Client: The target is UPF0178 protein HMPREF9488_02140 from Bacillota, possibly one domain of it: MRLLIDGDACPNKEEVKNLAQKYGIEMIVFADYAHLLEDDYYHVVHCEVGRDSVDMQIINQARPYDLVVTQDYGLASLLLGKQVKVIHVSGMIINIDNIDQLLMSRYISAKQRRAQKHLKGPSKRTLEIKNKFLNTLENLLENKDII

The starting design is a 73-residue minibinder: QSPRERFYRRTGRRIREIVPALVRDGGAGDPERRAELRSEVRVEMAQVRRVRGPGLARTVLKILRMLLRLISQ

A model of the two together, with the target as the first chain:
Amino acid sequence: MRLLIDGDACPNKEEVKNLAQKYGIEMIVFADYAHLLEDDYYHVVHCEVGRDSVDMQIINQARPYDLVVTQDYGLASLLLGKQVKVIHVSGMIINIDNIDQLLMSRYISAKQRRAQKHLKGPSKRTLEIKNKFLNTLENLLENKDII
Amino acid sequence: QSPRERFYRRTGRRIREIVPALVRDGGAGDPERRAELRSEVRVEMAQVRRVRGPGLARTVLKILRMLLRLISQ
């Protein structure tokens, strides 16, 4: 198992690196040249600046049973076709059983926002989402043979 | 089911058919089969462009655009 990171989408790369080191998992971060990332532990694949360039490098280099961190349901849909494991930056595991519903649910929610239903402002639950993400990621890295 | 749900379900079926077939092709590829897949994806893109709705069109077109790149390599 390798851990492949969508460098544009994944916050908390230091915490993710610490987890990858803890479990001895190879970590690869995909980012375009505008980000100038370097690290002593994870390898950076520098992608051309351009539409979908990072996403195309991820899908081309991913192998079956690799784990990808992303927020892009389009990339996730393609990765699942290669038997690649996908975790969303919210900590939600994406699989063949939920990807179609997630796409449809996102579209419905955007339409409800245009109708100006009772939307809450920005939440201070960012820490809760971060903790959920890191906890779920740790479980996947610890149990890498489970699926 | 709505026209929007039908597009998402059809696109999902195409991904589940096409991506595994490309992986199993072993890189040596049947050029005629790849040309057929490209044509099928282009037809799907044209149908998506007729559907008004920025969220639907943008997401599905991204999937199909990336799929075309995969078929063409």
């Amino acid at each position: 198992m390798r851990l492949l990171i969508d460098g544009d989408a994944c916050p908390n790369k230091e915490e993710v690196k610490n987890l990858a080191q803890k479990y001895g998992i190879e970590m690869i971060v995909f980012a375009d040249y505008a980000h100038l990332l370097e690290d002593d532990y994870y390898h950076v694949v520098h992608c051309e600046v351009g539409r979908d360039s990072v996403d195309m490098q991820i899908i081309n280099q991913a192998r079956p049973y690799d784990l990808v961190v992303t927020q892009d349901y389009g990339l996730a849909s393609l990765l699942l076709g290669k038997q690649v494991k996908v975790i969303h930056v919210s900590g939600m595991i994406i699989n063949i059983d939920n990807i179609d519903q997630l796409l449809m649910s996102r579209y419905i929610s955007a339409k409800q926002r245009r109708a100006q239903k009772h939307l809450k402002g920005p939440s201070k639950r960012t820490l809760e989402i971060k903790n959920k993400f890191l906890n779920t990621l740790e479980n996947l890295l610890e149990n890498k043979d489970i699926i | 089911q709505s026209p929007r749900e039908r597009f998402y379900r059809r696109t999902g079926r195409r991904i589940r058919e096409i991506v595994p077939a490309l992986v199993r092709d072993g890189g040596a590829g049947d050029p005629e089969r790849r040309a057929e897949l490209r044509s099928e994806v282009r037809v799907e893109m044209a149908q998506v462009r007729r559907v008004r709705g920025p969220g639907l069109a943008r997401t599905v077109l991204k999937i199909l655009r990336m799929l075309l790149r995969l078929i063409s390599q």

Where does it sit?

Consultant: Binder helices 1 and 3 lie across a mostly helical site. The target offers nonpolar side chains such as M56, I59, L78, L103 and M104, bordered by acidic D52, D55, D72 and D100. All structures and binding effects here are computed, not measured in a laboratory. Each mutant is compared with the template, the best design so far.

Client: E5K in the binder: keep or toss, binding-wise?

Consultant: Either; predicted binding is about the same, so the template stays. Both side chains at this helix 1 position rest against target M104, suggesting that charge matters little here.

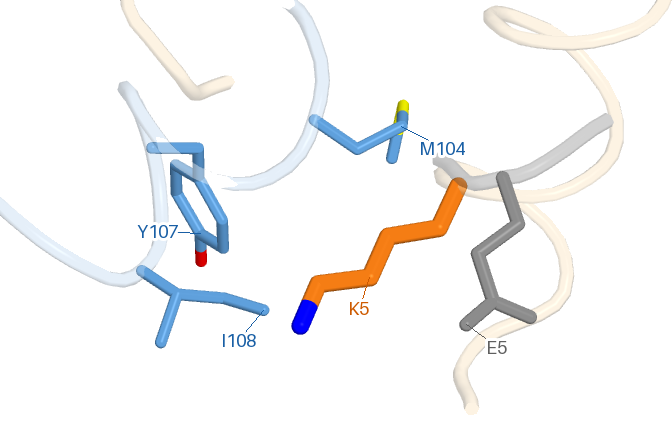
E5K near target M104, Y107 and I108, with the old side chain gray, the new one orange and target residues blue. The close-ups each come from a single predicted structure, whose polar contacts are dashed; some don't hold up in repeat predictions, and the text doesn't count them.

Client: How does K62R alter the interaction?

Consultant: The predicted interaction is enhanced, and this becomes the template. On helix 3, arginine retains lysine's salt bridges to target D52, D55 and D72, though not its packing against D52. Its broad guanidinium group may suit clustered carboxylates better.

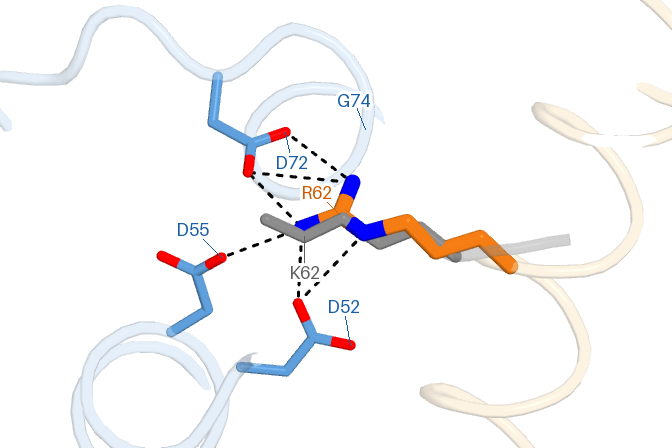
K62R with target D52, D55 and D72.

Client: Is V41A an improvement over the template?

Consultant: No, it's a predicted step backward. Neither side chain at this helix 2 position steadily touches the target, so contacts don't explain it. Valine may support the binder's own fold.

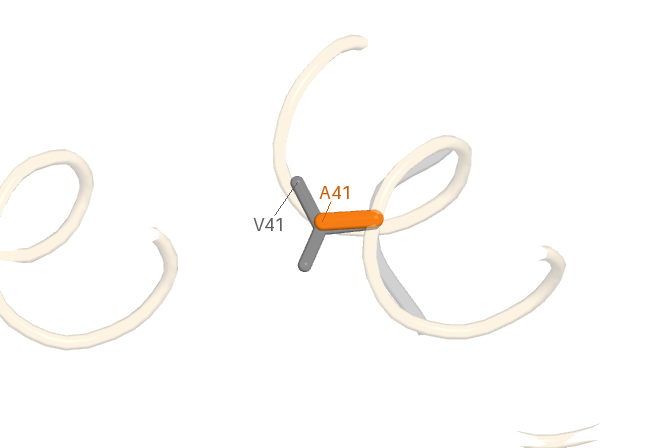
V41A, with no target residue close enough to draw.

Client: Is binding impaired by R16W?

Consultant: Yes, severely, in the prediction. On helix 1, arginine touches target I96 and forms a salt bridge with D100. Tryptophan spreads over target S77, L80, G81, I96 and I99 but loses that bridge, and the added packing apparently cannot compensate.

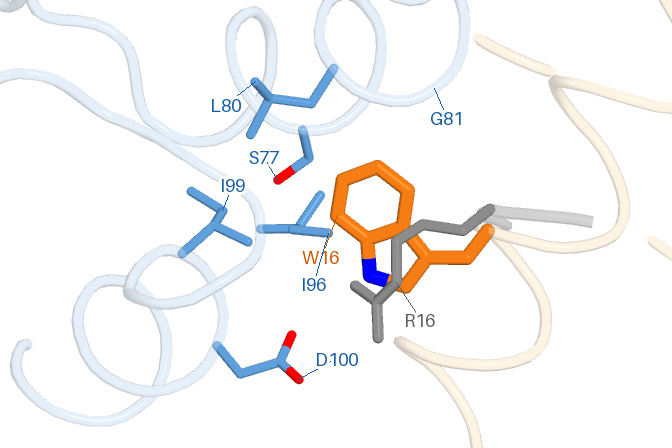
R16W with target S77, L80, G81, I96, I99 and D100.

Client: Does R69Y make the association less stable?

Consultant: Yes, the modelled association is less stable. Tyrosine meets target M56 from helix 3, just as arginine does. Elsewhere contacts shift both ways: binder I15 gains target S77 and L78, while binder I63 loses L78. No single cause stands out.

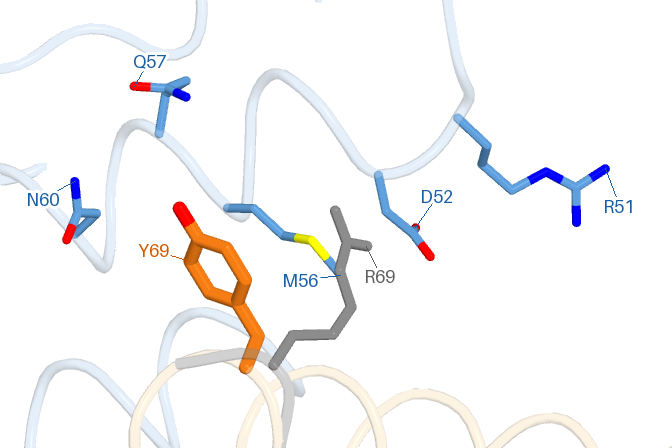
R69Y with target D52, M56 and N60.

Client: R69N with L70F: keep or toss?

Consultant: Toss; predicted binding worsens sharply. Asparagine still touches target M56, while phenylalanine, next along helix 3, keeps leucine's contact with target I59 and adds K82. However, binder I63 loses target L78, and binder M66 loses target M56. The helix may sit less snugly, but neither edit can be blamed alone.

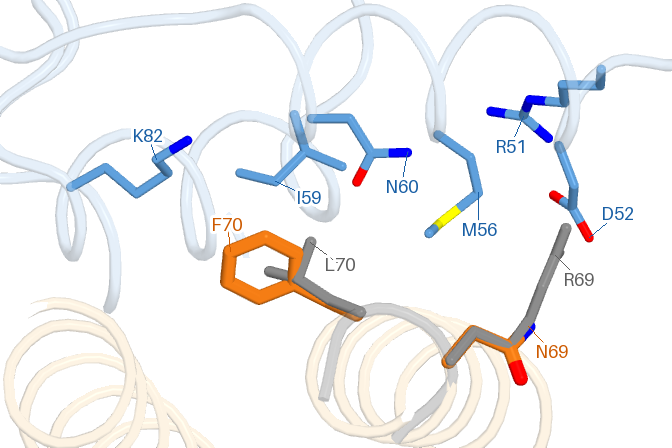
R69N and L70F with target M56, I59 and K82.

Client: How does G55F alter the interaction?

Consultant: It leaves predicted binding essentially unaltered, and the template stands. This loop glycine only grazes target Y107. Phenylalanine settles against it, but an extra contact need not bring a gain.

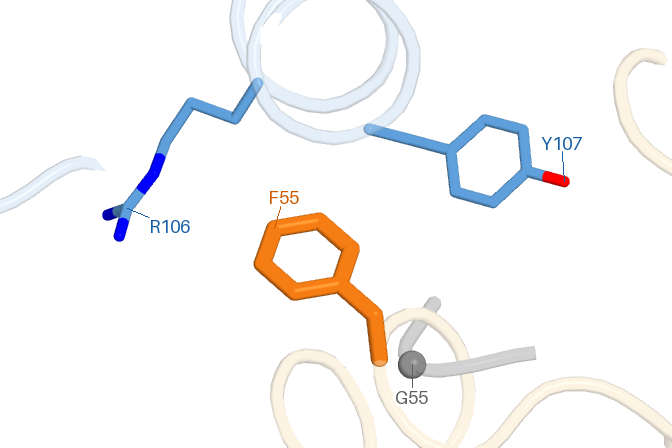
G55F with target R106 and Y107.

Client: Is I63Q an improvement over the template?

Consultant: No, it's computed to be a step backward. Isoleucine on helix 3 lies against target G74, L78 and L103, whereas glutamine keeps only G74. A polar amide probably covers this nonpolar patch poorly.

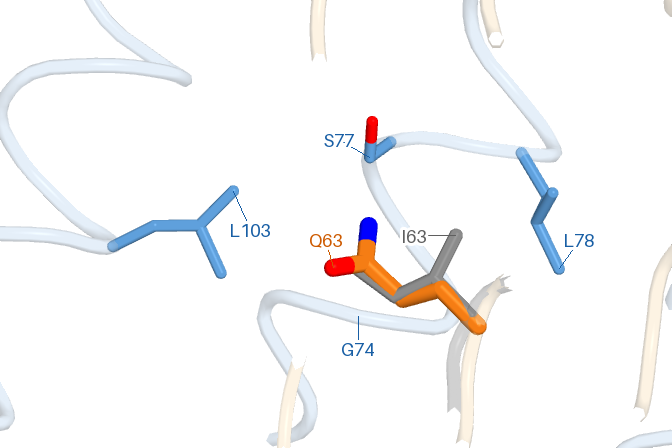
I63Q with target G74, L78 and L103.

Client: Is binding impaired by L70I?

Consultant: Yes, impaired, by prediction. Both isomers touch target I59, so the contacts offer no explanation. Isoleucine branches closer to the backbone, which may suit this end of the helix less well.

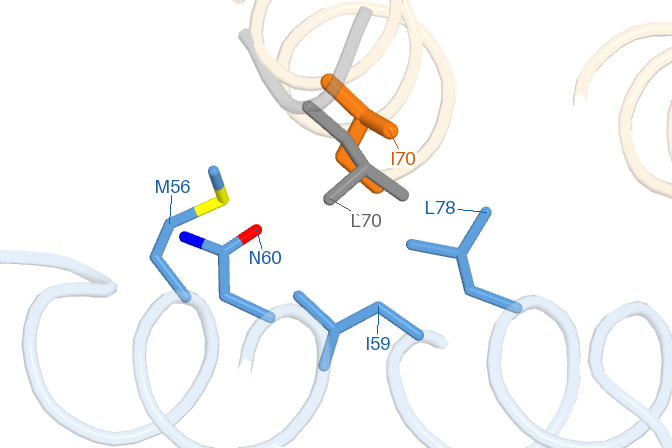
L70I with target M56, I59 and N60.

Client: Does Y8R make the association less stable?

Consultant: Yes, it's expected to be less stable. Tyrosine on helix 1 covers target L103 and M104, while arginine retains only M104. An aromatic ring likely suits that greasy surface better than a charged group.

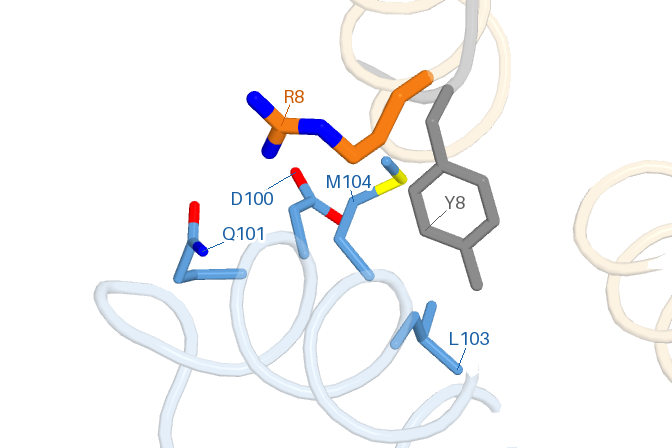
Y8R with target L103 and M104.

Client: G55M: keep or toss?

Consultant: Either; predicted binding hardly moves, and the template stays. Glycine brushes target Y107, and methionine finds no lasting partner. As with phenylalanine, this loop position seems tolerant.

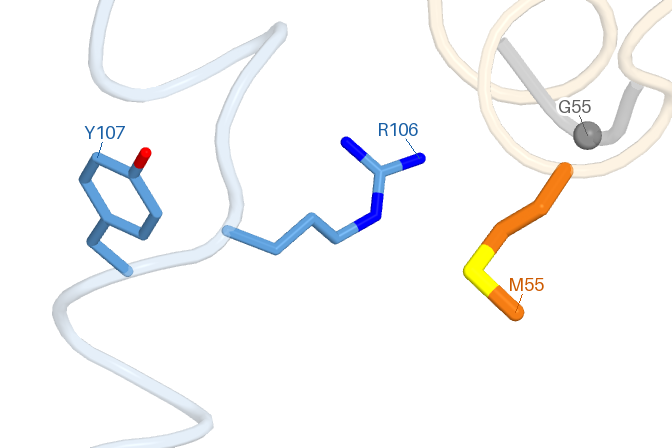
G55M with target R106 and Y107.

Client: How does L70V alter the interaction?

Consultant: The modelled interaction is diminished, although valine keeps leucine's contact with target I59 and adds M56. Like isoleucine, it branches near the backbone, so leucine's shape may matter more than nonpolar character alone.

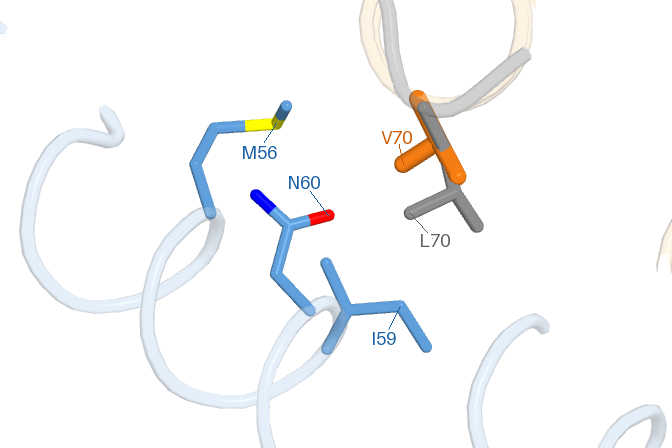
L70V with target M56, I59 and N60.

Client: Is I15R an improvement over the template?

Consultant: No, it's a large predicted step backward. Isoleucine on helix 1 lightly touches target S77 and L78. With arginine, the binder cannot be placed reliably, so its new contacts are unknown. A long, charged side chain may not fit there.

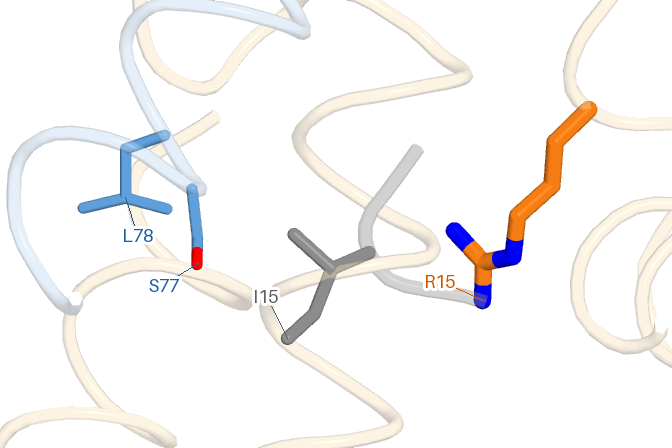
I15R laid onto the template's pose, with target S77 and L78.

Client: Is binding impaired by I15L?

Consultant: Yes, predicted binding is impaired, though less than with arginine. Leucine skims target S77 and L78 just as isoleucine does, leaving the loss unexplained. Isoleucine's shape may help the binder's helices fit together.

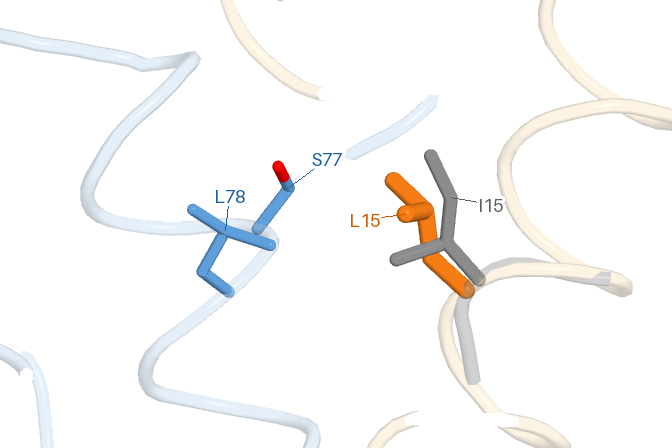
I15L with target S77 and L78.

Client: Does R62M make the association less stable?

Consultant: Yes, the computed association weakens. Neutral methionine gives up the salt bridges to target D52, D55 and D72 and makes no steady contact instead. Together with the lysine comparison, this suggests the cluster wants positive charge.

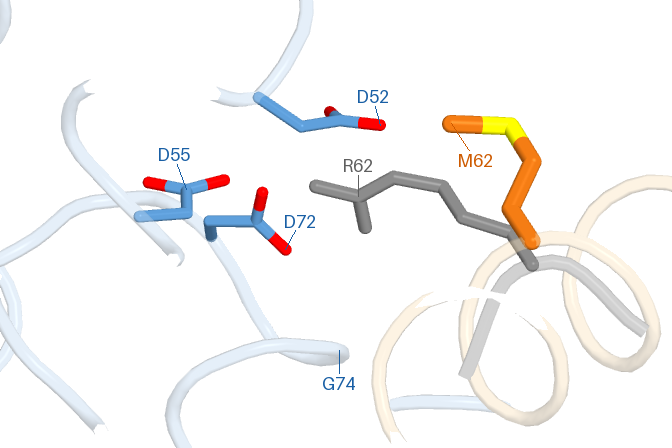
R62M with target D52, D55 and D72.

Client: R69T: keep or toss?

Consultant: Toss; predicted binding worsens. Threonine preserves the contact with target M56, and binder I15 gains target L78, so contacts don't account for it. Every replacement tried here removes a positive charge, which may matter near target D52.

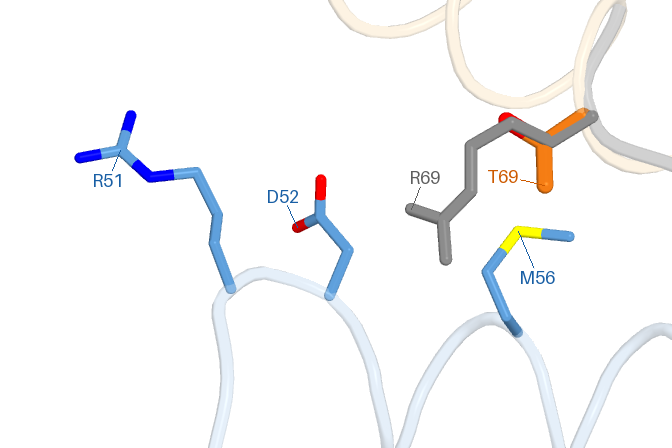
R69T with target R51, D52 and M56.

Client: How does G12M with I63T alter the interaction?

Consultant: The predicted interaction is enhanced, and both edits enter the template. On helix 1, glycine scarcely reaches target D100, whereas methionine rests on target L103. Threonine at 63 gives up L103 but keeps target G74 and, unlike glutamine, L78. Binder R9, R16 and V19 also gain contacts with target D100, I99 and L78, respectively. Methionine may take over covering L103, but neither edit appears alone, so the credit cannot be divided.

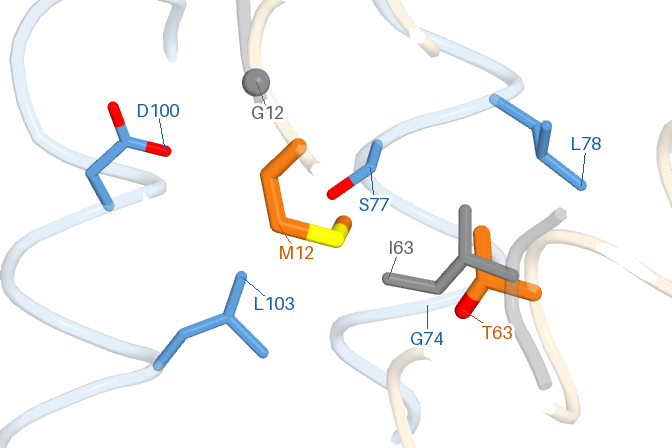
G12M and I63T with target G74, L78, D100 and L103.

Client: Is P20A an improvement over the template?

Consultant: Yes, a predicted improvement, and it becomes the template. Proline presses on target G81, while alanine only just reaches it, and binder R16 loses target I99. Contacts therefore don't explain the gain. Proline lacks the backbone NH that a helix uses for hydrogen bonding, so alanine may steady helix 1.

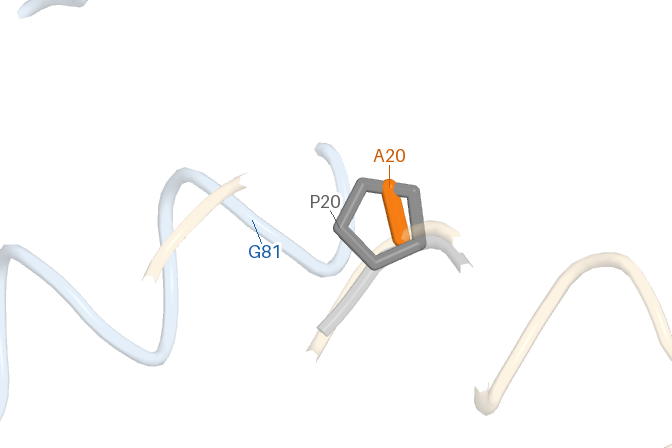
P20A with target G81.

Client: Which design is best overall?

Consultant: The one carrying G12M, P20A, K62R and I63T. It is predicted to bind far better than the start, with a confidently modelled interface: QSPRERFYRRTMRRIREIVAALVRDGGAGDPERRAELRSEVRVEMAQVRRVRGPGLARTVLRTLRMLLRLISQ

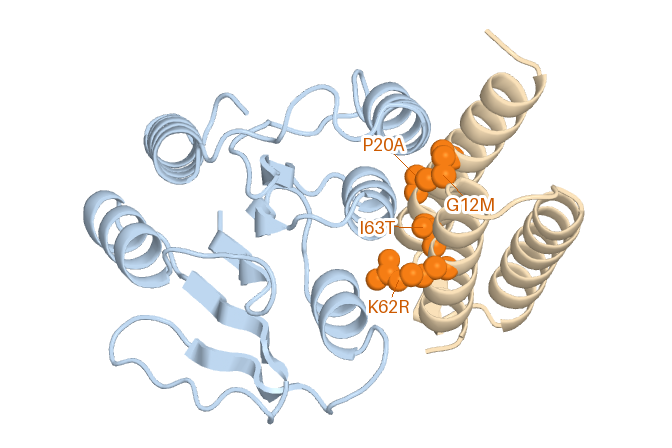
The final complex, with the target pale blue, the binder pale orange and side chains that differ from the start as orange spheres.

Client: So what does this target want from a binder?

Consultant: The predictions favor arginines at the acidic edges: binder R62 against target D52, D55 and D72, and binder R16 against target D100. Between them, they favor well-fitted, mostly nonpolar cover. Binder Y8 lies on target M104, M12 paired with T63 covers target L103 and L78, and L70 meets target I59. Binder V19, M66 and L67 also surround target L78, though they are untested.

The predictions also prefer arginine at binder position 69, isoleucine at 15, valine at 41 and alanine over proline at 20, for reasons the contacts leave open. Positions 5 and 55 tolerate the edits tried. Avoid trading salt bridges for nonpolar bulk, putting arginine at 8 or 15 or glutamine at 63, and assuming that a similar side chain can replace I15 or L70.